Engineer: How does a nanobody grip a surface where greasy side chains, exposed backbone and charges lie side by side? That is the problem on this iron-sulfur cluster assembly accessory protein from Alphaproteobacteria.

The target sequence is: MINLTETASNAIRSSLVEAPDSVQGIRIMVETGGCAGLKYMMALAIEPEAGDAVVEENGFKVFVEENSIPLLKGTKIDFVTSLEESGFTFDNPNAGSKCSCGKSFN

The starting nanobody is: QVKLEESGGGLVQAGGSLRLSCAASGSSFSFDRMGWFRQAPGKEREFVADIWPSVGETYYADSVKGRFTIYRDNYKNTVYLQMNSLKPEDTAVYYCNAWSLFTQRDYWGQGTQVTVSS

This is the structural model for those sequences.
């Protein structure tokens, strides 16, 4: 399954304070694209889509797109902030290689 | 590099209409909120309207409700602000804003001037 660090969970929780009340959490999926051929996608979500895995977190839910589950299994999601960069990072045991941006893999 | 480009500003008579456009480019990720703020001389920047694409919800400042409509093109990374029944108090520089869950950052355009004459 997917594991969020406390930092990642706090970042999501903070975003949900500002979001519409209908939002239950986030949805994660893998799509074709990016410099390495597959890329991570995250979006605010009202409800799960058919076949989504539902992960309960403290104060929100994570929906994982059905076809993305095997590609994301065991991924550790963290959040990093610097003066130049901020964003979610993915430590994915299923990835063969990834781009320097850390947001695309194969 | 993320770039937001506003267009559609100009001079218009009170009671008239304008449509602002904001085209986003240079991102490998989607935006979870897109919207408009405005700033008149000597005043603080204020919220005008936003749209939350994946949620399908829109929000407006009280001063523009019923006169302004925000919407997005399904085929473009572009957001629009239709401004009807314009008043002199709508005169301001209008800034496009976009926010991404993925980066947790706000992005801003350079602004477009709207001037409403009486």
């Amino acid at each position: 399954m997917i594991n969020l660090t406390e930092t990642a969970s706090n970042a999501i929780r903070s975003s949900l304070v500002e979001a519409p009340d209908s939002v239950q959490g986030i949805r994660i999926m893998v799509e074709t694209g990016g410099c390495a051929g597959l890329k991570y996608m995250m979006a605010l979500a009202i409800e799960p889509e058919a076949g989504d895995a539902v992960v309960e977190e403290n104060g929100f839910k994570v929906f994982v797109e059905e076809n993305s589950i095997p590609l994301l299994k065991g991924t550790k999601i963290d959040f990093v902030t610097s003066l130049e960069e901020s964003g979610f990072t993915f430590d994915n045991p299923n990835a063969g290689s990834k781009c320097s941006c850390g947001k695309s893999f194969n | 590099q993320v770039k937001l480009e506003e267009s559609g500003g100009g001079l218009v008579q009170a009671g008239g209409s304008l449509r602002l456009s904001c085209a986003a480019s240079g991102s490998s990720f989607s935006f979870d909120r897109m919207g408009w703020f405005r700033q008149a001389p000597g005043k603080e920047r204020e919220f005008v309207a936003d749209i939350w694409p994946s949620v399908g919800e829109t929000y407006y400042a009280d001063s523009v409700k019923g006169r302004f409509t925000i919407y997005r093109d399904n085929y473009k990374n572009t957001v629009y602000l239709q401004m009807n029944s314009l008043k002199p108090e709508d005169t301001a520089v209008y800034y496009c804003n976009a926010w991404s869950l993925f980066t947790q950052r706000d992005y801003w355009g350079q602004g477009t001037q709207v001037t409403v004459s009486s």

Analyst: The structures and binding effects here are all computed, and none is measured. Numbering is sequential along each chain, not by an antibody scheme. The binder's CDR1 lies along the target strand from K39 to L44, CDR2 meets the loop around P20, and CDR3 reaches hydrophobic strand residues including M42, F79 and F88.

Engineer: Assess whether S28D and S30R in CDR1, together with F102L in CDR3, damage binding to the target.

Analyst: They don't; predicted binding improves, and this mutant becomes the best design so far. D28 keeps serine's backbone hydrogen bond to the target's K39. Where S30 only grazes the target's M41, R30 rests against it and forms a salt bridge with E31. L102 retains phenylalanine's contacts with the target's M42, F90 and K103, but loses Y40 and a backbone bond to F88. The charge pairing may help, though no single replacement can take the credit.

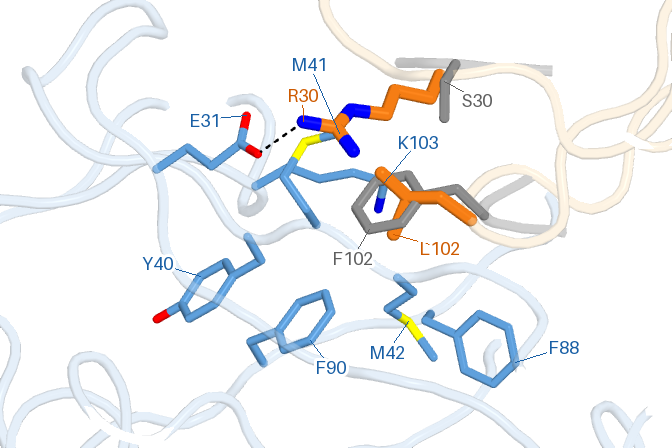
F102L and S30R near the target's E31, M41, M42 and F90, with old side chains gray, new ones orange and target residues blue. Only one of the repeated predictions is pictured each time, with dashes for its possible hydrogen bonds; only those that persist from model to model count as bonds in the text.

Engineer: Does W52N in CDR2 cost us anything in binding?

Analyst: Yes, a great deal of predicted binding is lost. Tryptophan spans the target's A19, P20 and L44, whereas asparagine only brushes L44. A small polar amide probably cannot replace a broad ring on this nonpolar patch, so W52 stays.

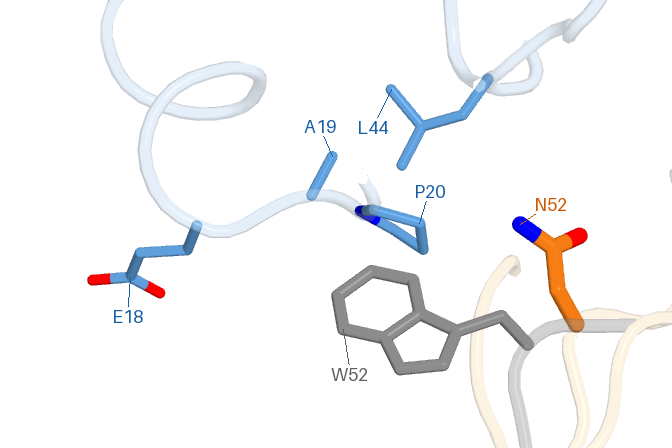
W52N beside the target's A19, P20 and L44.

Engineer: Will L102M in CDR3 let the binder engage the target more strongly?

Analyst: No, about as strongly, by the prediction. Methionine keeps leucine's contacts with the target's M42, F90 and K103 and also reaches Y40. Either hydrophobic chain seems to fit, and with no clear gain, leucine stays.

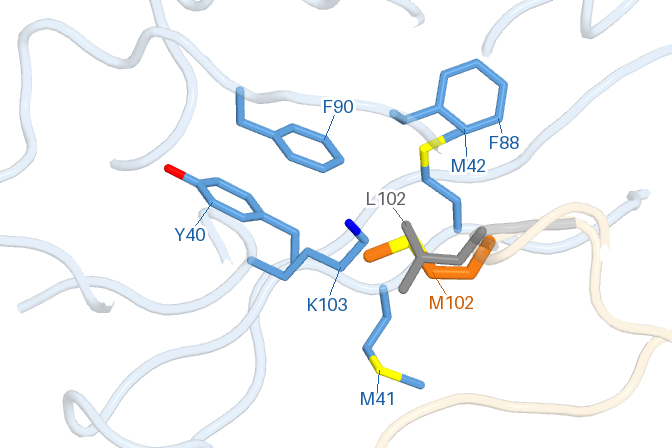
L102M among the target's Y40, M42, F90 and K103.

Engineer: Assess whether W52S in CDR2 damages binding.

Analyst: It does; predicted binding suffers badly. The complex cannot be modelled reliably, so there are no new contacts to describe. Serine has very little surface to offer the target's A19, P20 and L44, which suggests that tryptophan helps anchor the binder there.

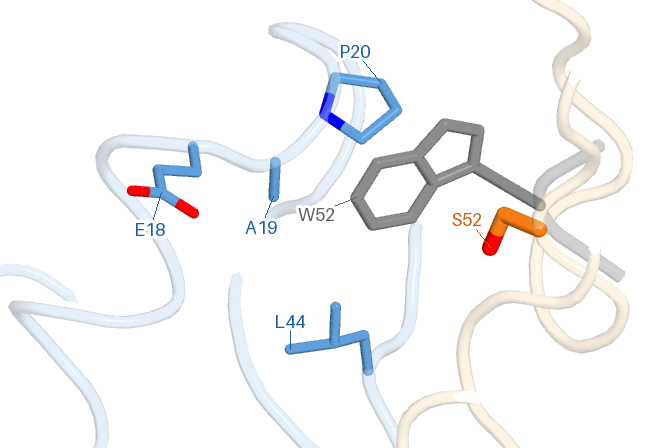
The site of W52S, with the target's A19, P20 and L44.

Engineer: Do R30I, E57N and R105N, one in each CDR, cost us anything?

Analyst: Yes, the prediction is weaker binding, and none is kept. I30 touches the target's M41 and A43 but cannot form arginine's salt bridge with E31. N57 stays against the target's P20 without glutamate's hydrogen bond to S22. N105 loses arginine's faint contact with the target loop from E84 to S86. The missing polar links are plausible causes, but their effects cannot be separated.

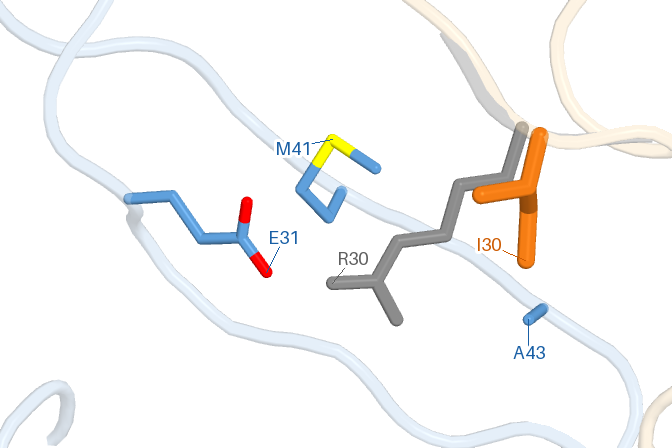
R30I near the target's E31, M41 and A43.

Engineer: Will Y59L in CDR2 let the binder engage more strongly?

Analyst: No, it is expected to bind less strongly, so tyrosine stays. Y59 lies against the target's P20, while leucine finds no lasting contact. Aromatic faces pair well with proline rings, and leucine probably lacks the reach and flatness to do the same.

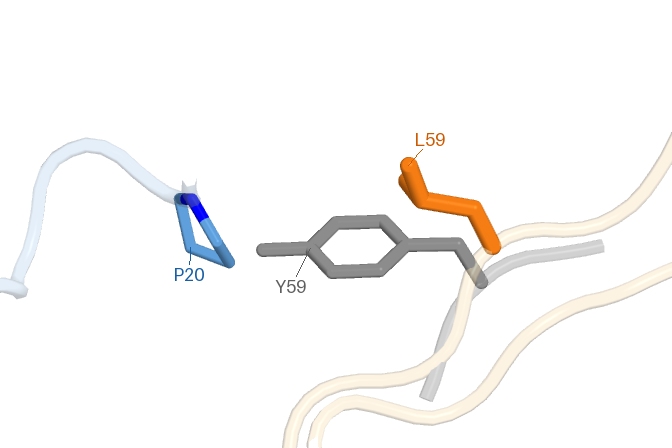
Y59L beside the target's P20.

Engineer: Assess whether L102V in CDR3 damages binding.

Analyst: It does; modelled binding suffers, and valine is dropped. It makes a backbone hydrogen bond to the target's F88 but gives up leucine's packing against M42, F90 and K103. The binder's L101 and Q104 also lose some packing, while T103 and R105 gain hydrogen bonds to the target's S86. Valine seems too short to fill the space, and the added bonds do not compensate.

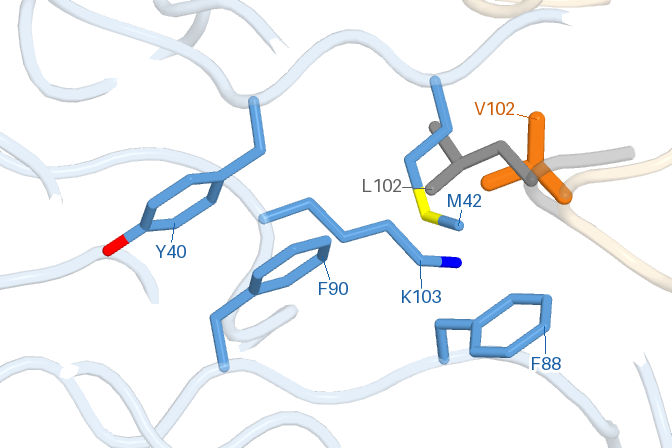
L102V with the target's M42, F88, F90 and K103.

Engineer: Does Q104S in CDR3 cost us anything?

Analyst: No, it gains predicted binding, making this the best design so far. Glutamine hydrogen-bonds to the target's S15 and touches F79 and F88, while serine keeps only F79. Nearby, the binder's T103 gains a backbone bond to the target's S86, and R105 settles against that same residue. The binder's D32 also picks up the target's A43. A smaller side chain may let the loop sit more comfortably despite having less direct contact.

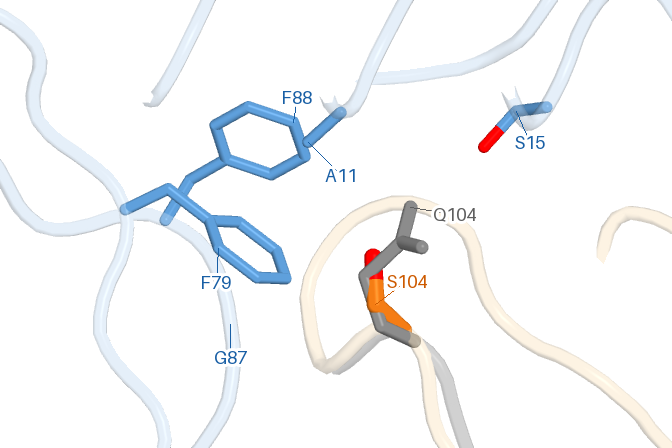
Q104S near the target's S15, F79 and F88.

Engineer: Will R30K and D32I in CDR1, with L102I in CDR3, let the binder engage more strongly?

Analyst: No, far less strongly in the prediction, and all are discarded. The binder shifts on the target. K30 hardly reaches the target's E31, losing arginine's salt bridge and its packing on M41. I32 leaves the interface, whereas aspartate touches the target's A43 and L44 and hydrogen-bonds to the L44 backbone. I102 keeps leucine's contacts and adds the target's Y40 and M42. That points toward CDR1 as the trouble, without isolating a replacement.

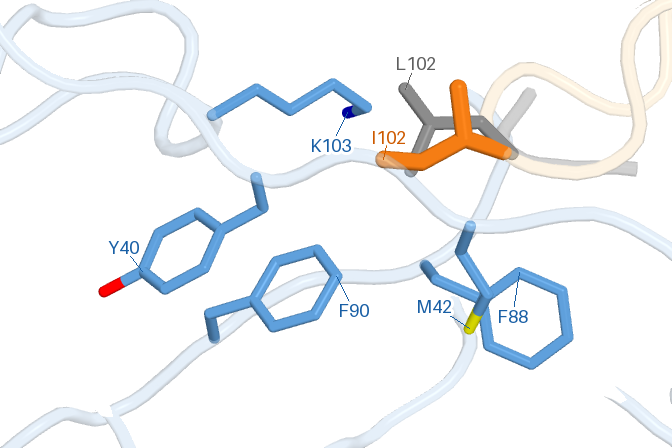
L102I among the target's Y40, M42, F88, F90 and K103.

Engineer: Assess whether W52I in CDR2 damages binding.

Analyst: It does; computed binding falls sharply. Isoleucine keeps the target's P20 but loses A19 and L44, and the binder's D32, V55 and L101 each shed some packing. Since asparagine, serine and isoleucine all fare badly, hydrophobicity alone seems insufficient. Tryptophan's breadth probably matters, so it stays.

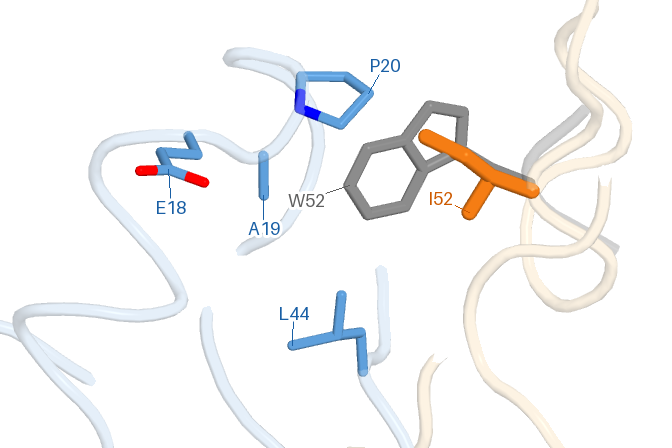
W52I beside the target's A19, P20 and L44.

Engineer: Does L101F in CDR3 cost us anything?

Analyst: Yes, predicted binding is lost, and leucine stays. L101 nestles among the target's I26, M42, A43, L44 and F88. Phenylalanine keeps these and adds I12 and S15, but the binder's D32 and W52 both lose their packing against the target's L44. The larger ring may fill its own pocket at their expense.

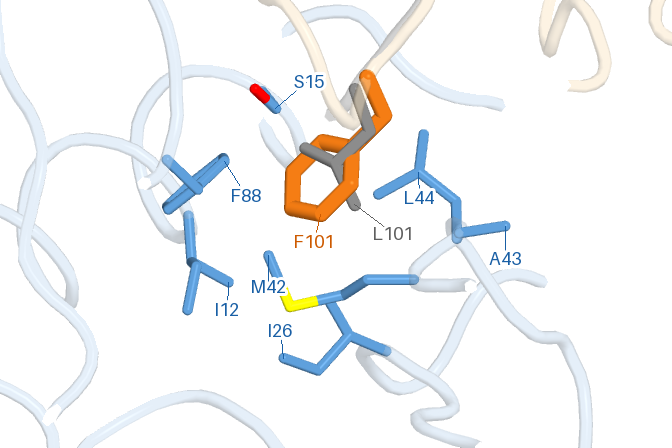
L101F among the target's I12, S15, I26, M42, L44 and F88.

Engineer: Will D28E in CDR1 let the binder engage more strongly?

Analyst: No, predicted binding is about the same, so aspartate stays. Both residues make the backbone hydrogen bond to the target's K39. Aspartate also forms a salt bridge with that lysine in this comparison, and glutamate does not, which suggests the bridge contributes little.

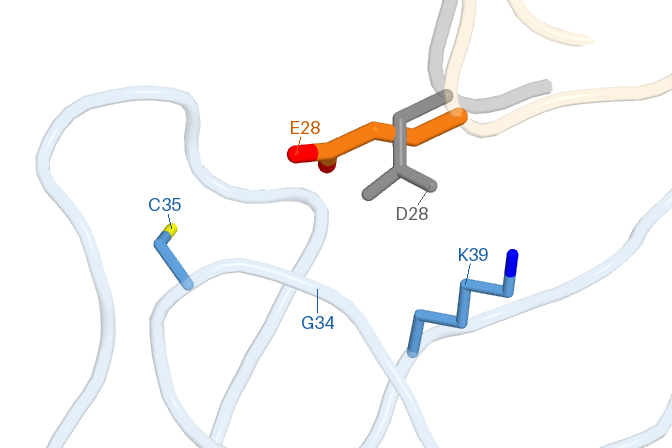
D28E near the target's G34, C35 and K39.

Engineer: Assess whether D28T, S54N and S104Q, one in each CDR, damage binding.

Analyst: They do; predicted binding suffers, and none is carried forward. T28 keeps the backbone bond to the target's K39 but has no charge for a salt bridge. N54, like serine, only skims the target around L44 and I46. Q104 regains the target's S15 and F88 while reversing an earlier improvement. That reversal could explain the decline, although the other replacements may contribute.

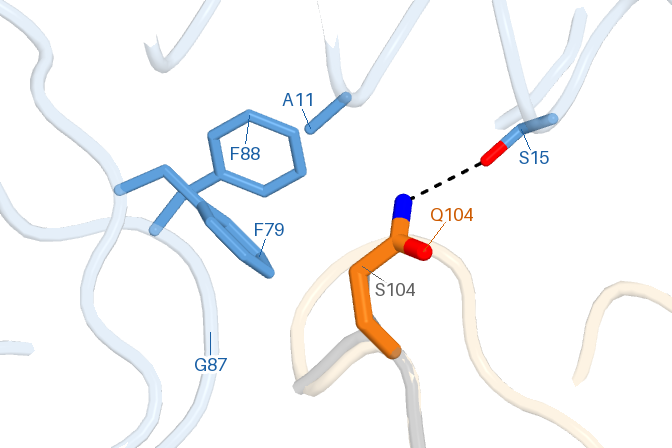
S104Q near the target's S15, F79 and F88.

Engineer: Does V55W in CDR2 cost us anything?

Analyst: No, it gains binding in the prediction and becomes the best design so far. Valine touches the target's P20 and I46, whereas tryptophan keeps I46 and trades P20 for V23. The binder's W99 also gains packing against the target's L44 as D32 loses it. The large ring probably covers the nonpolar surface between V23 and I46 better, while the binder's W52 and Y59 still cover P20.

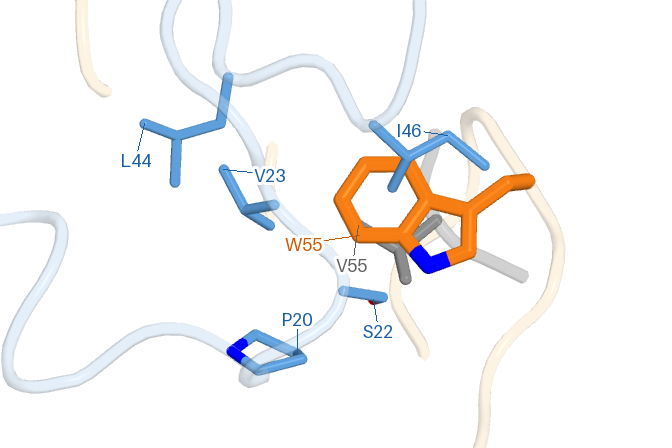
V55W with the target's P20, V23 and I46.

Engineer: With that tryptophan in place, will D28E let the binder engage more strongly?

Analyst: No, it is expected to bind about as strongly, and D28 remains. Here aspartate makes only the backbone bond to the target's K39. Glutamate keeps that, adds a salt bridge to K39 and hydrogen-bonds to the backbone of the target's G34. Such links may bring little net benefit because they compete with water.

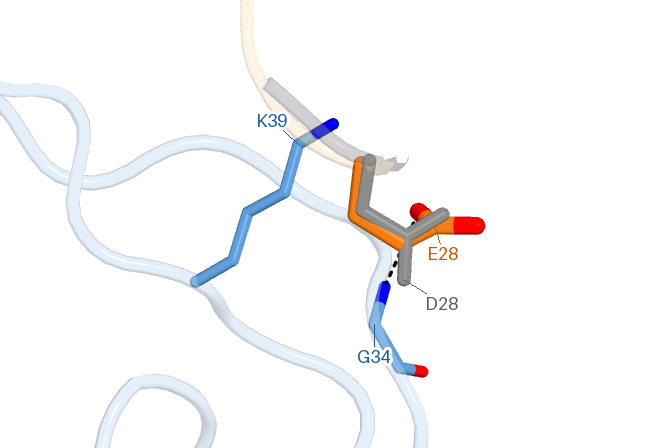
D28E beside the target's G34 and K39.

Engineer: Assess whether S104V in CDR3 damages binding.

Analyst: It does; modelled binding suffers, so serine stays. Valine keeps the contact with the target's F79 and adds F88, so the contacts alone do not explain the loss. Glutamine also reaches F88 and fares worse than serine, suggesting that this position has little room for bulk.

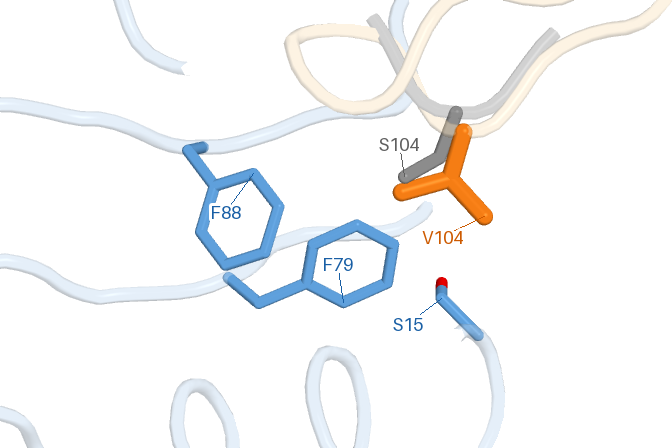
S104V near the target's S15, F79 and F88.

Engineer: Do R33K, W55V and S104Q, one in each CDR, cost us anything?

Analyst: Yes, the predicted loss is large, and the mutant is set aside. Neither arginine nor lysine at binder position 33 holds a steady contact with the target. V55 returns from the target's V23 to P20, and Q104 again reaches S15 and F88. Undoing both earlier gains is a likely cause, and the effect of R33K itself remains unknown.

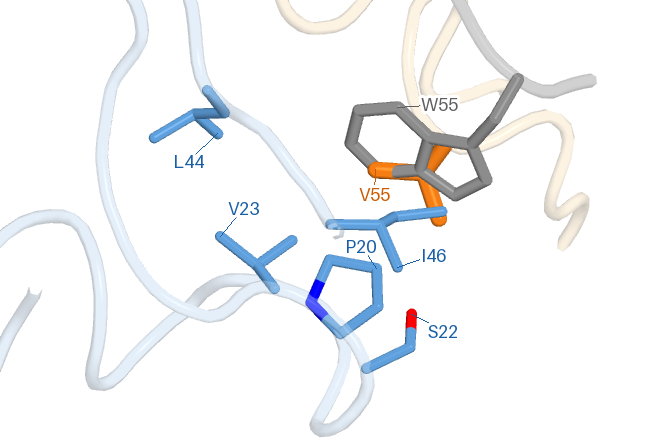
W55V with the target's P20, V23 and I46.

Engineer: Will D32F in CDR1 let the binder engage more strongly?

Analyst: No, the prediction is far weaker binding, with no trustworthy placement of the binder. Aspartate touches the target's A43 and hydrogen-bonds to the backbone of L44. A phenylalanine side chain cannot make that bond and may crowd the strand. This agrees with the poor showing of the mutant containing D32I, and aspartate stays.

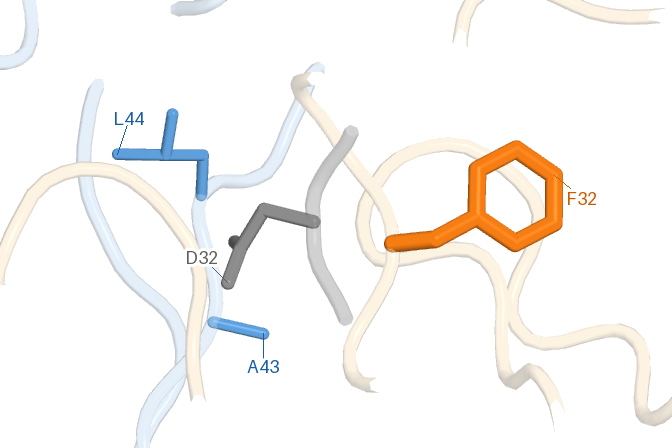
The site of D32F, with the target's A43 and L44.

Engineer: Which design comes out best overall?

Analyst: The one carrying S28D, S30R, V55W, F102L and Q104S. It is predicted to bind far better than the start, and its interface is modelled with confidence.

Its sequence is: QVKLEESGGGLVQAGGSLRLSCAASGSDFRFDRMGWFRQAPGKEREFVADIWPSWGETYYADSVKGRFTIYRDNYKNTVYLQMNSLKPEDTAVYYCNAWSLLTSRDYWGQGTQVTVSS

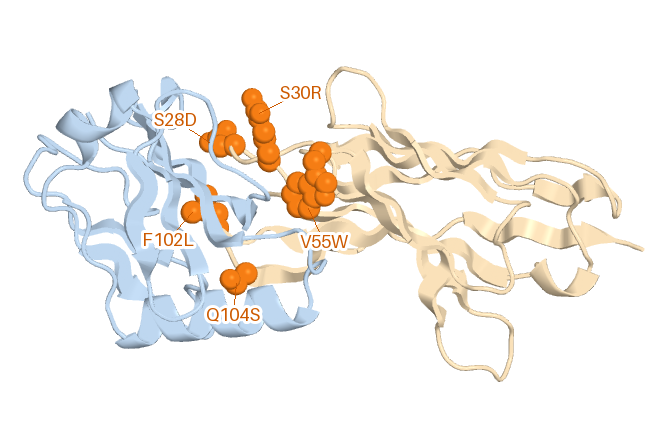
The whole final complex, with the target pale blue, the binder pale orange and the side chains that differ from the start as orange spheres.

Engineer: What does this target want from a binder?

Analyst: The predictions favor broad aromatic side chains in CDR2: W52 across the target's A19, P20 and L44, W55 against V23 and I46, and Y59 on P20. In CDR3 they favor a close fit, with leucine at 101 in the pocket around the target's I26, M42 and F88, leucine or methionine at 102 by F90, and a small serine at 104 by F79.

In CDR1 they favor D32, which bonds to the target's L44 backbone, while binder position 28 takes either acidic residue. R30 against the target's M41 and E57 bonded to S22 look worth keeping, though neither is tested alone, and the R30 salt bridge is absent from the final model.

The predictions argue against shrinking binder positions 52 or 59, valine at 102, extra bulk at 101 or 104, and hydrophobic replacements at 32. On this surface, an added contact seems to help only when the rest of the binder can still sit well.